The target is a DUF488 family protein from Gimesia.

Target sequence: MSNIEKWIEPIRDKTPMTNYRFHVCSVHIDDLVTHETDSVVWCDSYVPPGNLRNELWWLPGLNPNRELQEWFSHHPELWYEFRRRYRCQLISQVSLCEQLRSLACQGLLILVYQSGSANQNLATVIEDQLIHLECQHRWSAGLMIGGHTFPVRSEIIALGGLWYTKHKTWMMPDKQSWRYIVDLLPGDF

Starting binder sequence: MKLVEAEPMNWRQFRRLRWAIRRYDATLRITDDGDLIYRLTLNDGRKVEIRVEFPDPDEATVYLYEE

Folding the sequences together gives this model.
């Protein structure tokens, strides 16, 4: 958890409605505040705590297979190789990952982890895969922003733009937001 | 307003910060310099401003100010 995040503390029972298209974040179980309106997915190889089972989705199909889990237990320092192999398994889970992407497009999707560090856990790999899938959908719809985006990056972000790492481009959520950004871009620069 | 904290954030950290901010009825505006400004009132009534700069597509620099 960042210092700024700690400073503002999560204090309210209610999560405000948001108009962002595609909302996903990864949260450690110790930082999770349960809300009835959130879509909460357990993203850990261990069984979720019993007091949370009615408040979250547990989807064992998202877990690394037994062989990969066993391999990583003997090679915990090899995170990037584990991530690479695990991402390959997630790619094969097309239907499940597309359901999660759809949930993230309809509201807030929270991916909860217990094991690992803030940047190296199962939830972070799933989050990255869902962002990749959303970017693929936007790319297929022609919603990429080309050219010099530096002057308009805040507008892109405020309108729900996603950074597509594969193509190093911004991906807008719809044609209206895409057109708005295009109209803000410098002409020949 | 007084600067309380400043830190760099990657996109994952920034998405988490936005999740925390959404718990407040915050306002958002964009400055002439292209920065994001969130304004919110904490549960104890203190008013804070969170300013976000984007020096790089992969990185934000986030500033917390207290009124």
């Amino acid at each position: 958890m960042s210092n700024i995040e700690k400073w503002i503390e999560p204090i309210r029972d209610k999560t405000p409605m948001t108009n962002y298209r595609f909302h996903v974040c990864s949260v450690h179980i110790d930082d999770l505040v349960t809300h009835e309106t959130d879509s909460v997915v357990w993203c850990d190889s261990y069984v979720p705590p019993g007091n949370l089972r009615n408040e979250l989705w547990w989807l064992p199909g998202l877990n690394p297979n037994r062989e990969l889990q066993e391999w990583f237990s003997h090679h915990p320092e090899l995170w990037y190789e584990f991530r690479r192999r695990y991402r390959c398994q997630l790619i094969s889970q097309v239907s499940l990952c597309e359901q999660l992407r759809s949930l993230a497009c309809q509201g807030l999707l929270i991916l909860v982890y217990q094991s690992g560090s803030a940047n190296q856990n199962l939830a972070t790999v799933i989050e990255d895969q869902l962002i990749h899938l959303e970017c693929q959908h936007r790319w297929s719809a022609g919603l990429m922003i080309g050219g010099h985006t530096f002057p308009v990056r805040s507008e892109i972000i405020a309108l729900g733009g996603l950074w597509y790492t594969k193509h190093k481009t911004w991906m807008m959520p719809d044609k209206q937001s895409w057109r708005y950004i295009v109209d803000l871009l410098p002409g020949d620069f | 307003m007084k600067l309380v904290e400043a830190e760099p954030m990657n996109w994952r950290q920034f998405r988490r910060l936005r999740w925390a901010i959404r718990r407040y009825d915050a306002t958002l505006r964009i400055t002439d310099d292209g920065d994001l400004i969130y304004r919110l009132t904490l549960n104890d009534g203190r008013k804070v401003e969170i300013r976000v700069e984007f020096p790089d597509p992969d990185e934000a620099t986030v500033y917390l100010y207290e009124e």

All structures and binding outcomes here are computed, and none are measured.

## Variant 1: V62S+Y63F

With V62S+Y63F present, the binder's predicted hold loosens, and the starting design remains the baseline. In the binder's last strand, V62 rests against target I4, which Y63 only grazes. The variant cannot be placed reliably on the target. A polar serine may suit I4 poorly, but neither substitution is tested alone.

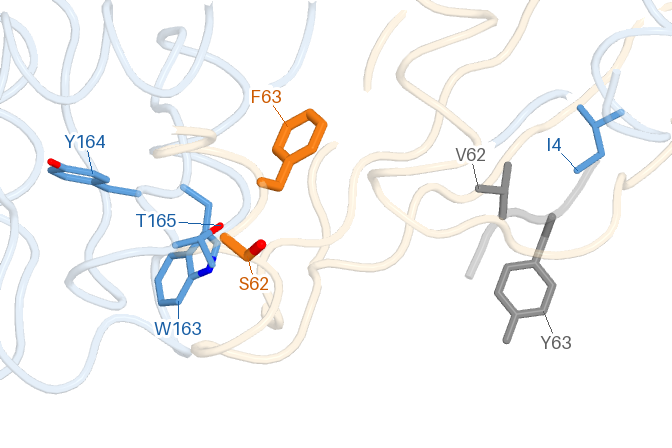
V62S+Y63F overlaid on the baseline pose near target I4 and W163, with old side chains gray, new ones orange and target residues blue. Only one of the repeated predictions is pictured each time, with dashes for its possible hydrogen bonds; some don't hold up in repeat predictions, and the text doesn't count them.

## Variant 2: R18Y

The binder receives R18Y, and the predicted outcome is essentially no change. Helix residue R18 only brushes target Y20 and I157, and tyrosine finds no lasting partner, so there appears to be little to lose. The baseline stands.

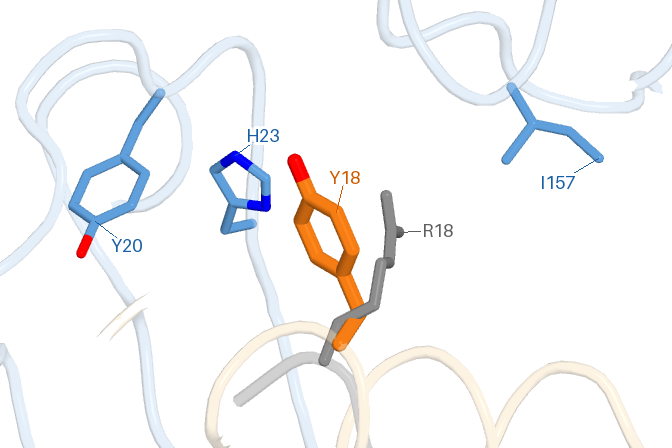
R18Y with target Y20, H23 and I157.

## Variant 3: L28H

If L28H is introduced, binding is expected to stay about the same. In the binder's second strand, L28 packs against target A158, which histidine hardly reaches. This contact seems dispensable, and the substitution is not kept.

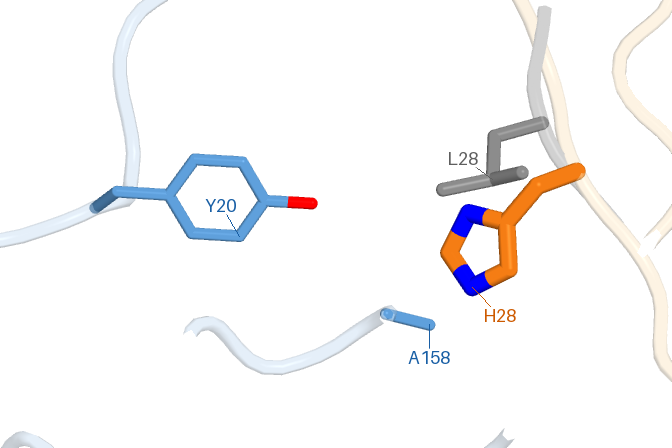
L28H with target Y20 and A158.

## Variant 4: R12N+Y24W

With R12N+Y24W in place, the modelled hold loosens. Binder helix residue R12 forms salt bridges with target E127 and D128, while loop residue Y24 hydrogen-bonds to the target backbone at I8 and E9. The variant has no dependable pose and is dropped. Lost charge pairing or the bulk of tryptophan could be responsible.

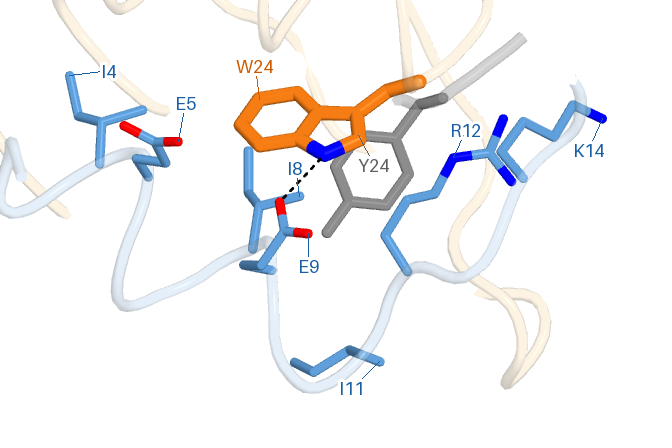
Y24W with target I8, E9 and I11.

## Variant 5: M9T+R23S

The substitutions M9T+R23S bring a predicted decline and are discarded. M9, in the binder's first strand, lies against target I4, and helix residue R23 contacts target P10 and hydrogen-bonds to H35. The shorter replacements may fail to reach these partners, though no reliable complex is available to confirm this.

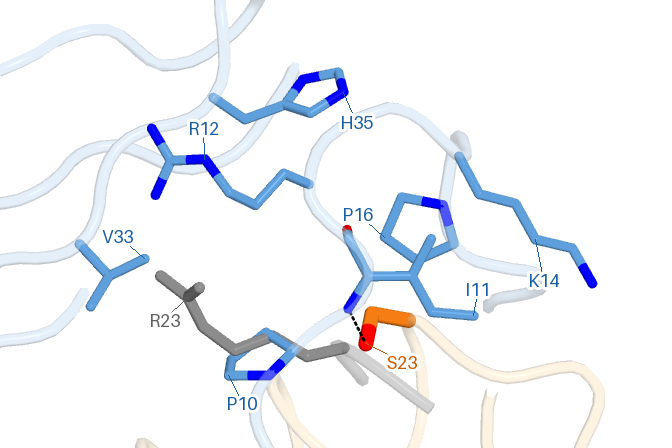
R23S with target P10, I11 and H35.

## Variant 6: R18F+P55D

If R18F+P55D is introduced, predicted binding stays roughly level. Phenylalanine on the binder helix settles against target I157, while aspartate in the loop gives up proline's faint contact with target F150 and R153. The added nonpolar packing brings no evident net benefit, and the baseline is unchanged.

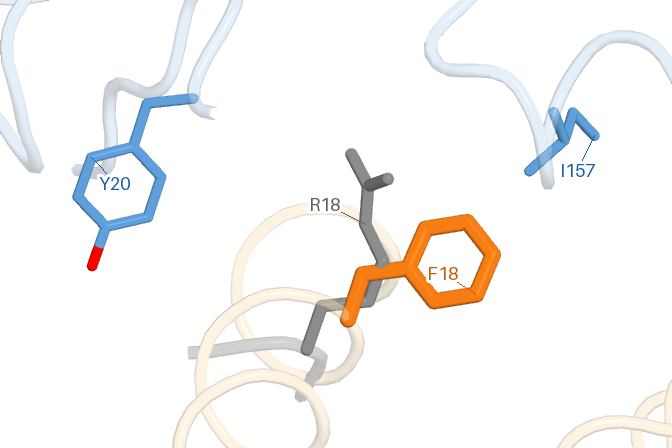
R18F with target Y20 and I157.

## Variant 7: W19R+Y24W

When the binder carries W19R+Y24W, its hold is predicted to loosen. Helix residue W19 leans on target L108, so arginine would bring a charge to a nonpolar contact. Y24W again removes the hydroxyl suited to bonding with the target backbone. Either could explain the lack of a convincing pose, and neither is kept.

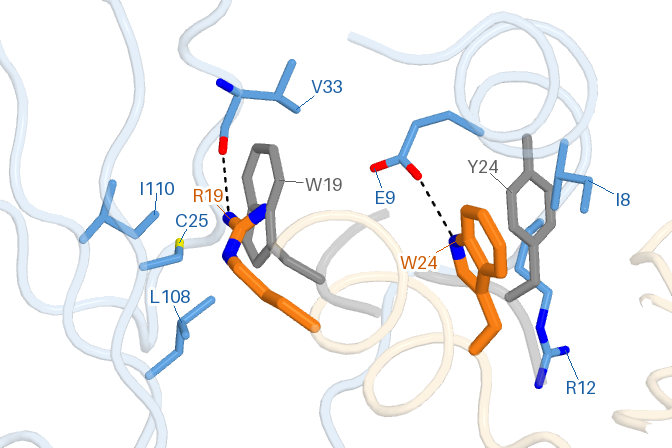
W19R+Y24W with target I8, E9 and L108.

## Variant 8: W19L+Y24V

The binder receives W19L+Y24V, and the predicted outcome is an improvement. Binder L19 contacts target H23 and C25 as well as L108. V24 trades tyrosine's hydrogen bonds for packing against target P10, and binder A20 and L40 now meet target I8. Smaller aliphatic side chains may let the helix sit closer, although their separate effects are unknown. This variant becomes the baseline.

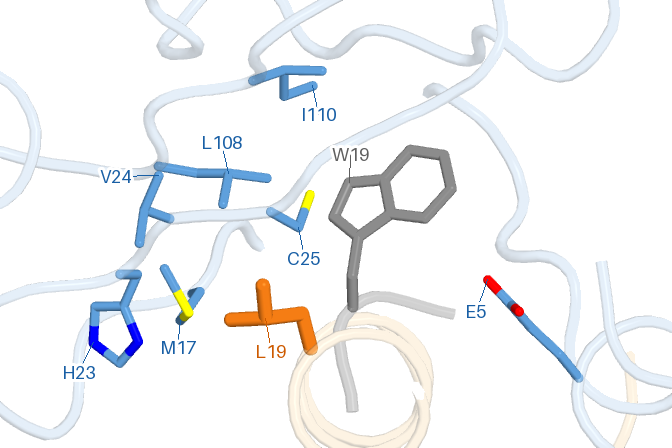
W19L with target H23, C25 and L108.

## Variant 9: R22L+F54W

If R22L+F54W is introduced, computed binding stays about the same. Leucine replaces a marginally engaged helix arginine and packs against target C25 and L108. Tryptophan loses the contacts that binder loop residue F54 makes with target R153, S154 and I157, and the pose shifts. Gains and losses may cancel, and the baseline is retained.

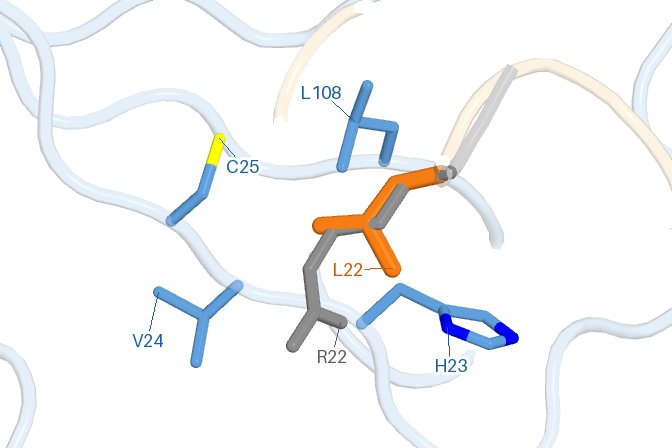
R22L near target C25 and L108, with the baseline binder overlaid on the new pose.

## Variant 10: E7V+L40K

With E7V+L40K present, the predicted hold loosens sharply. E7, in the binder's first strand, hydrogen-bonds to the backbone of target N3 and I4, which a valine side chain cannot do. L40K puts a charge where the third strand meets target I8. Both are plausible causes, but the variant yields no trustworthy pose and is discarded.

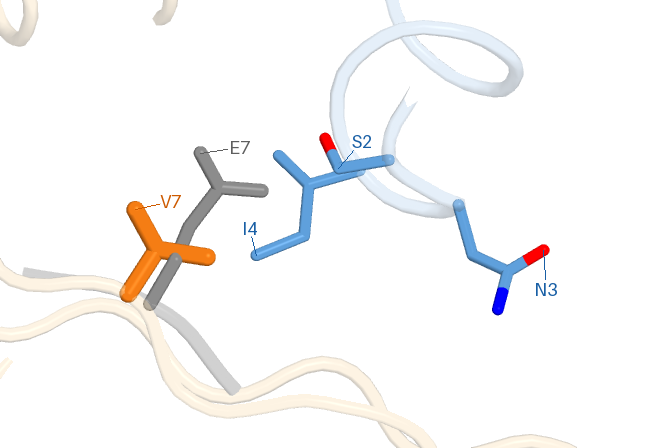
E7V with target S2, N3 and I4.

## Variant 11: A20K+L40I

The substitutions A20K+L40I bring a predicted improvement and enter the baseline. On the binder helix, K20 keeps alanine's contact with target I8, extends to P10 and forms a salt bridge with target E5. Binder I40 makes less contact with I8 than leucine does. The contacts suggest that lysine supplies the gain, but no variant isolates it.

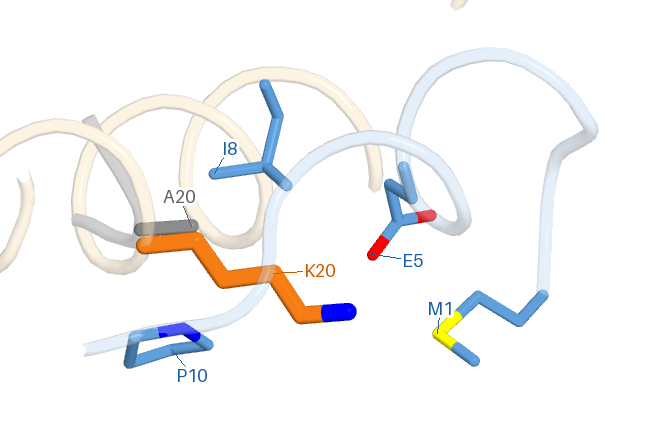
A20K with target E5, I8 and P10.

## Variant 12: E7H+V24Y

If E7H+V24Y is introduced, binding is expected to weaken greatly. Histidine removes the binder carboxylate that bonds to target S2 and the backbone of N3 and I4. Tyrosine, though accommodated in the starting design, may no longer fit where binder V24 meets target I8. No reliable pose distinguishes these explanations, and the baseline stands.

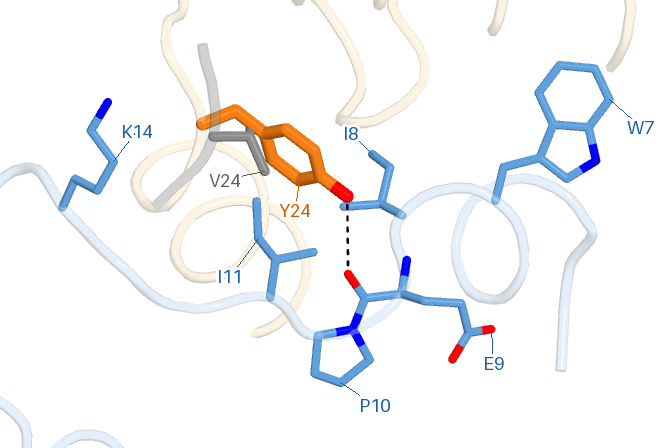
V24Y with target I8, E9 and P10.

## Variant 13: E5A+K20E

With E5A+K20E in place, the modelled hold loosens greatly. Alanine shortens a first-strand side chain that rests on target N3 and I4. K20E reverses the charge facing target E5, probably turning attraction into repulsion. The variant's placement is too uncertain to confirm this, and the pair is dropped.

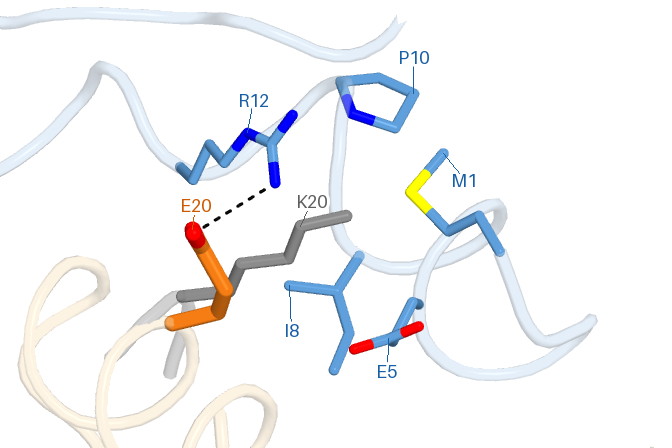
K20E with target E5, I8 and P10.

## Variant 14: A6Y+I21V

The binder receives A6Y+I21V, and the predicted outcome is a decline. Before and after, strand position 6 only skims target I4, and helix position 21 only skims target I8, so the local contacts do not explain the result. Elsewhere, binder L17 and K20 lose packing against target I4 and P10, respectively. The baseline is kept.

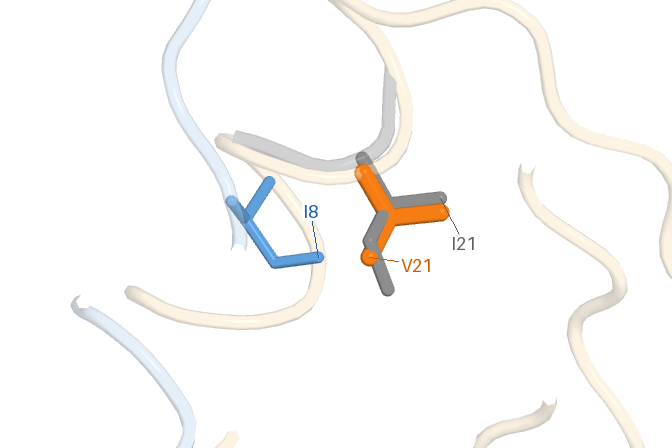
I21V with target I8.

## Variant 15: E5S+F54L

If E5S+F54L is introduced, predicted binding improves. Binder S5 still contacts target I4 but no longer N3. L54 preserves the loop's backbone hydrogen bond to target R153 and its packing against R153, S154 and I157, so an aromatic ring seems unnecessary. Binder R16 and R18 gain contacts with target C25 and I157, respectively, perhaps reflecting a better-seated helix. Both substitutions are carried forward.

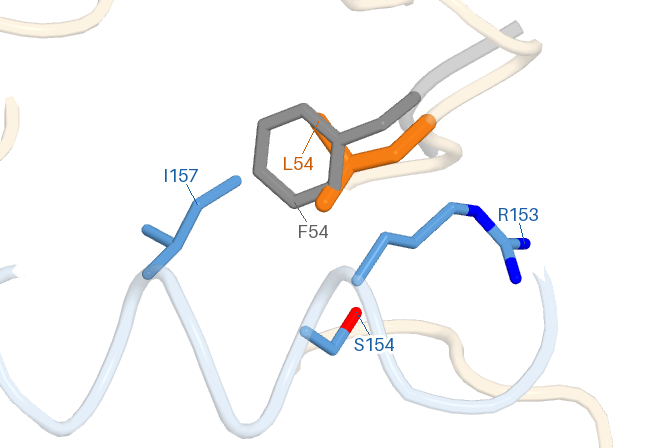
F54L with target R153, S154 and I157.

## Variant 16: W11I

With W11I present, the predicted hold tightens, giving a new baseline. At the start of the binder helix, W11 packs against target I157 and W170, whereas isoleucine has no persistent target contact. The benefit may be indirect, with reduced bulk letting other residues approach. Binder R12 gains a hydrogen bond to target N119 while losing its salt bridge with E127, the binder backbone at D33 bonds to target R153, and binder P57 meets target W163.

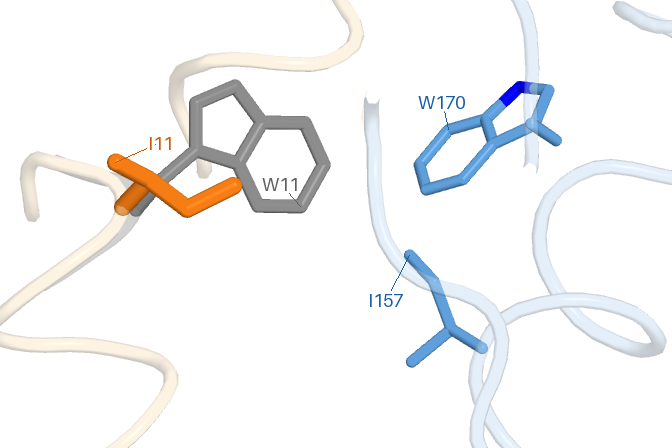
W11I with target I157 and W170.

## Variant 17: N10Q+R15V

The substitutions N10Q+R15V bring a large predicted decline and are not kept. N10, just before the binder helix, hydrogen-bonds to target N119, and helix residue R15 forms a salt bridge with target E127. Valine cannot pair with that charge, and the longer glutamine may misplace its amide. Without a credible pose, both remain inferences.

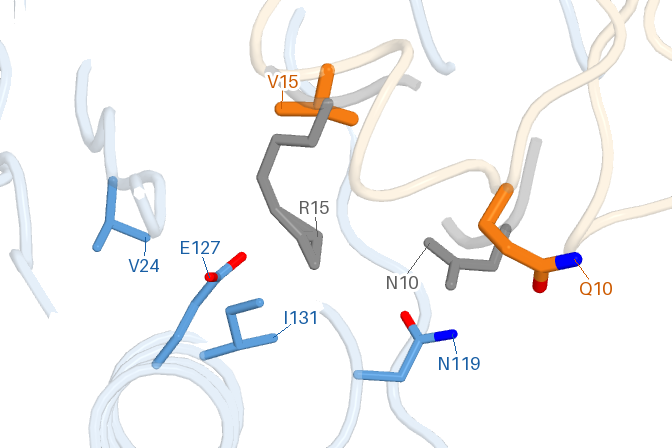
N10Q+R15V with target N119, E127 and I131.

## Resulting design and target preferences

The best design is variant 16, which carries E5S+W11I+W19L+A20K+Y24V+L40I+F54L. It is predicted to bind far better than the starting design, and its interface is modelled with confidence.

Final binder sequence: MKLVSAEPMNIRQFRRLRLKIRRVDATLRITDDGDLIYRITLNDGRKVEIRVELPDPDEATVYLYEE

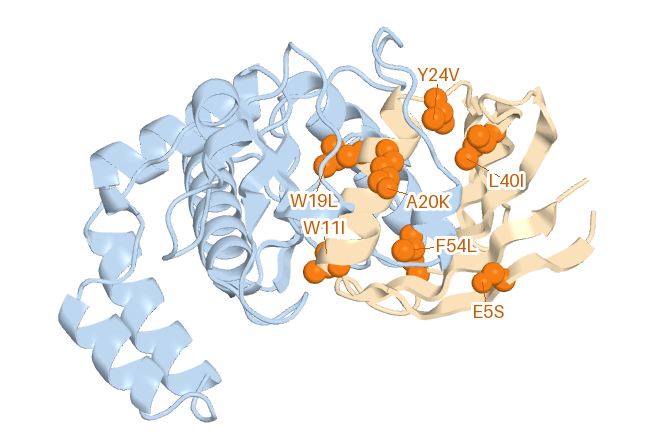
The final complex, with the target pale blue, the binder pale orange and side chains that differ from the start shown as orange spheres.

The predictions favor a nonpolar binder surface around target I4, W7 and I8, supplied by V4, M9, L42, V48, I50, V62 and L64. Beside it, they favor glutamate at binder position 7 to hydrogen-bond with the target's N-terminal segment.

Along the binder helix, they favor basic side chains facing the target's acids: R12 with D128, R15 with E127, R16 and K20 near E5, and R23 with D38. They also favor aliphatic residues over the original aromatics: leucine at 19 against target H23, C25 and L108, valine at 24 against I8 and P10, leucine at 54 against R153, S154 and I157, and isoleucine at 11. Only the last is tested alone. Binder positions 18 and 28 tolerate the replacements tried.

On the evidence of paired substitutions, the predictions disfavor replacing binder E7, R12, R15 or R23, putting an acid at 20, placing a large aromatic at 24, and introducing charged or polar side chains at 19, 40 or 62.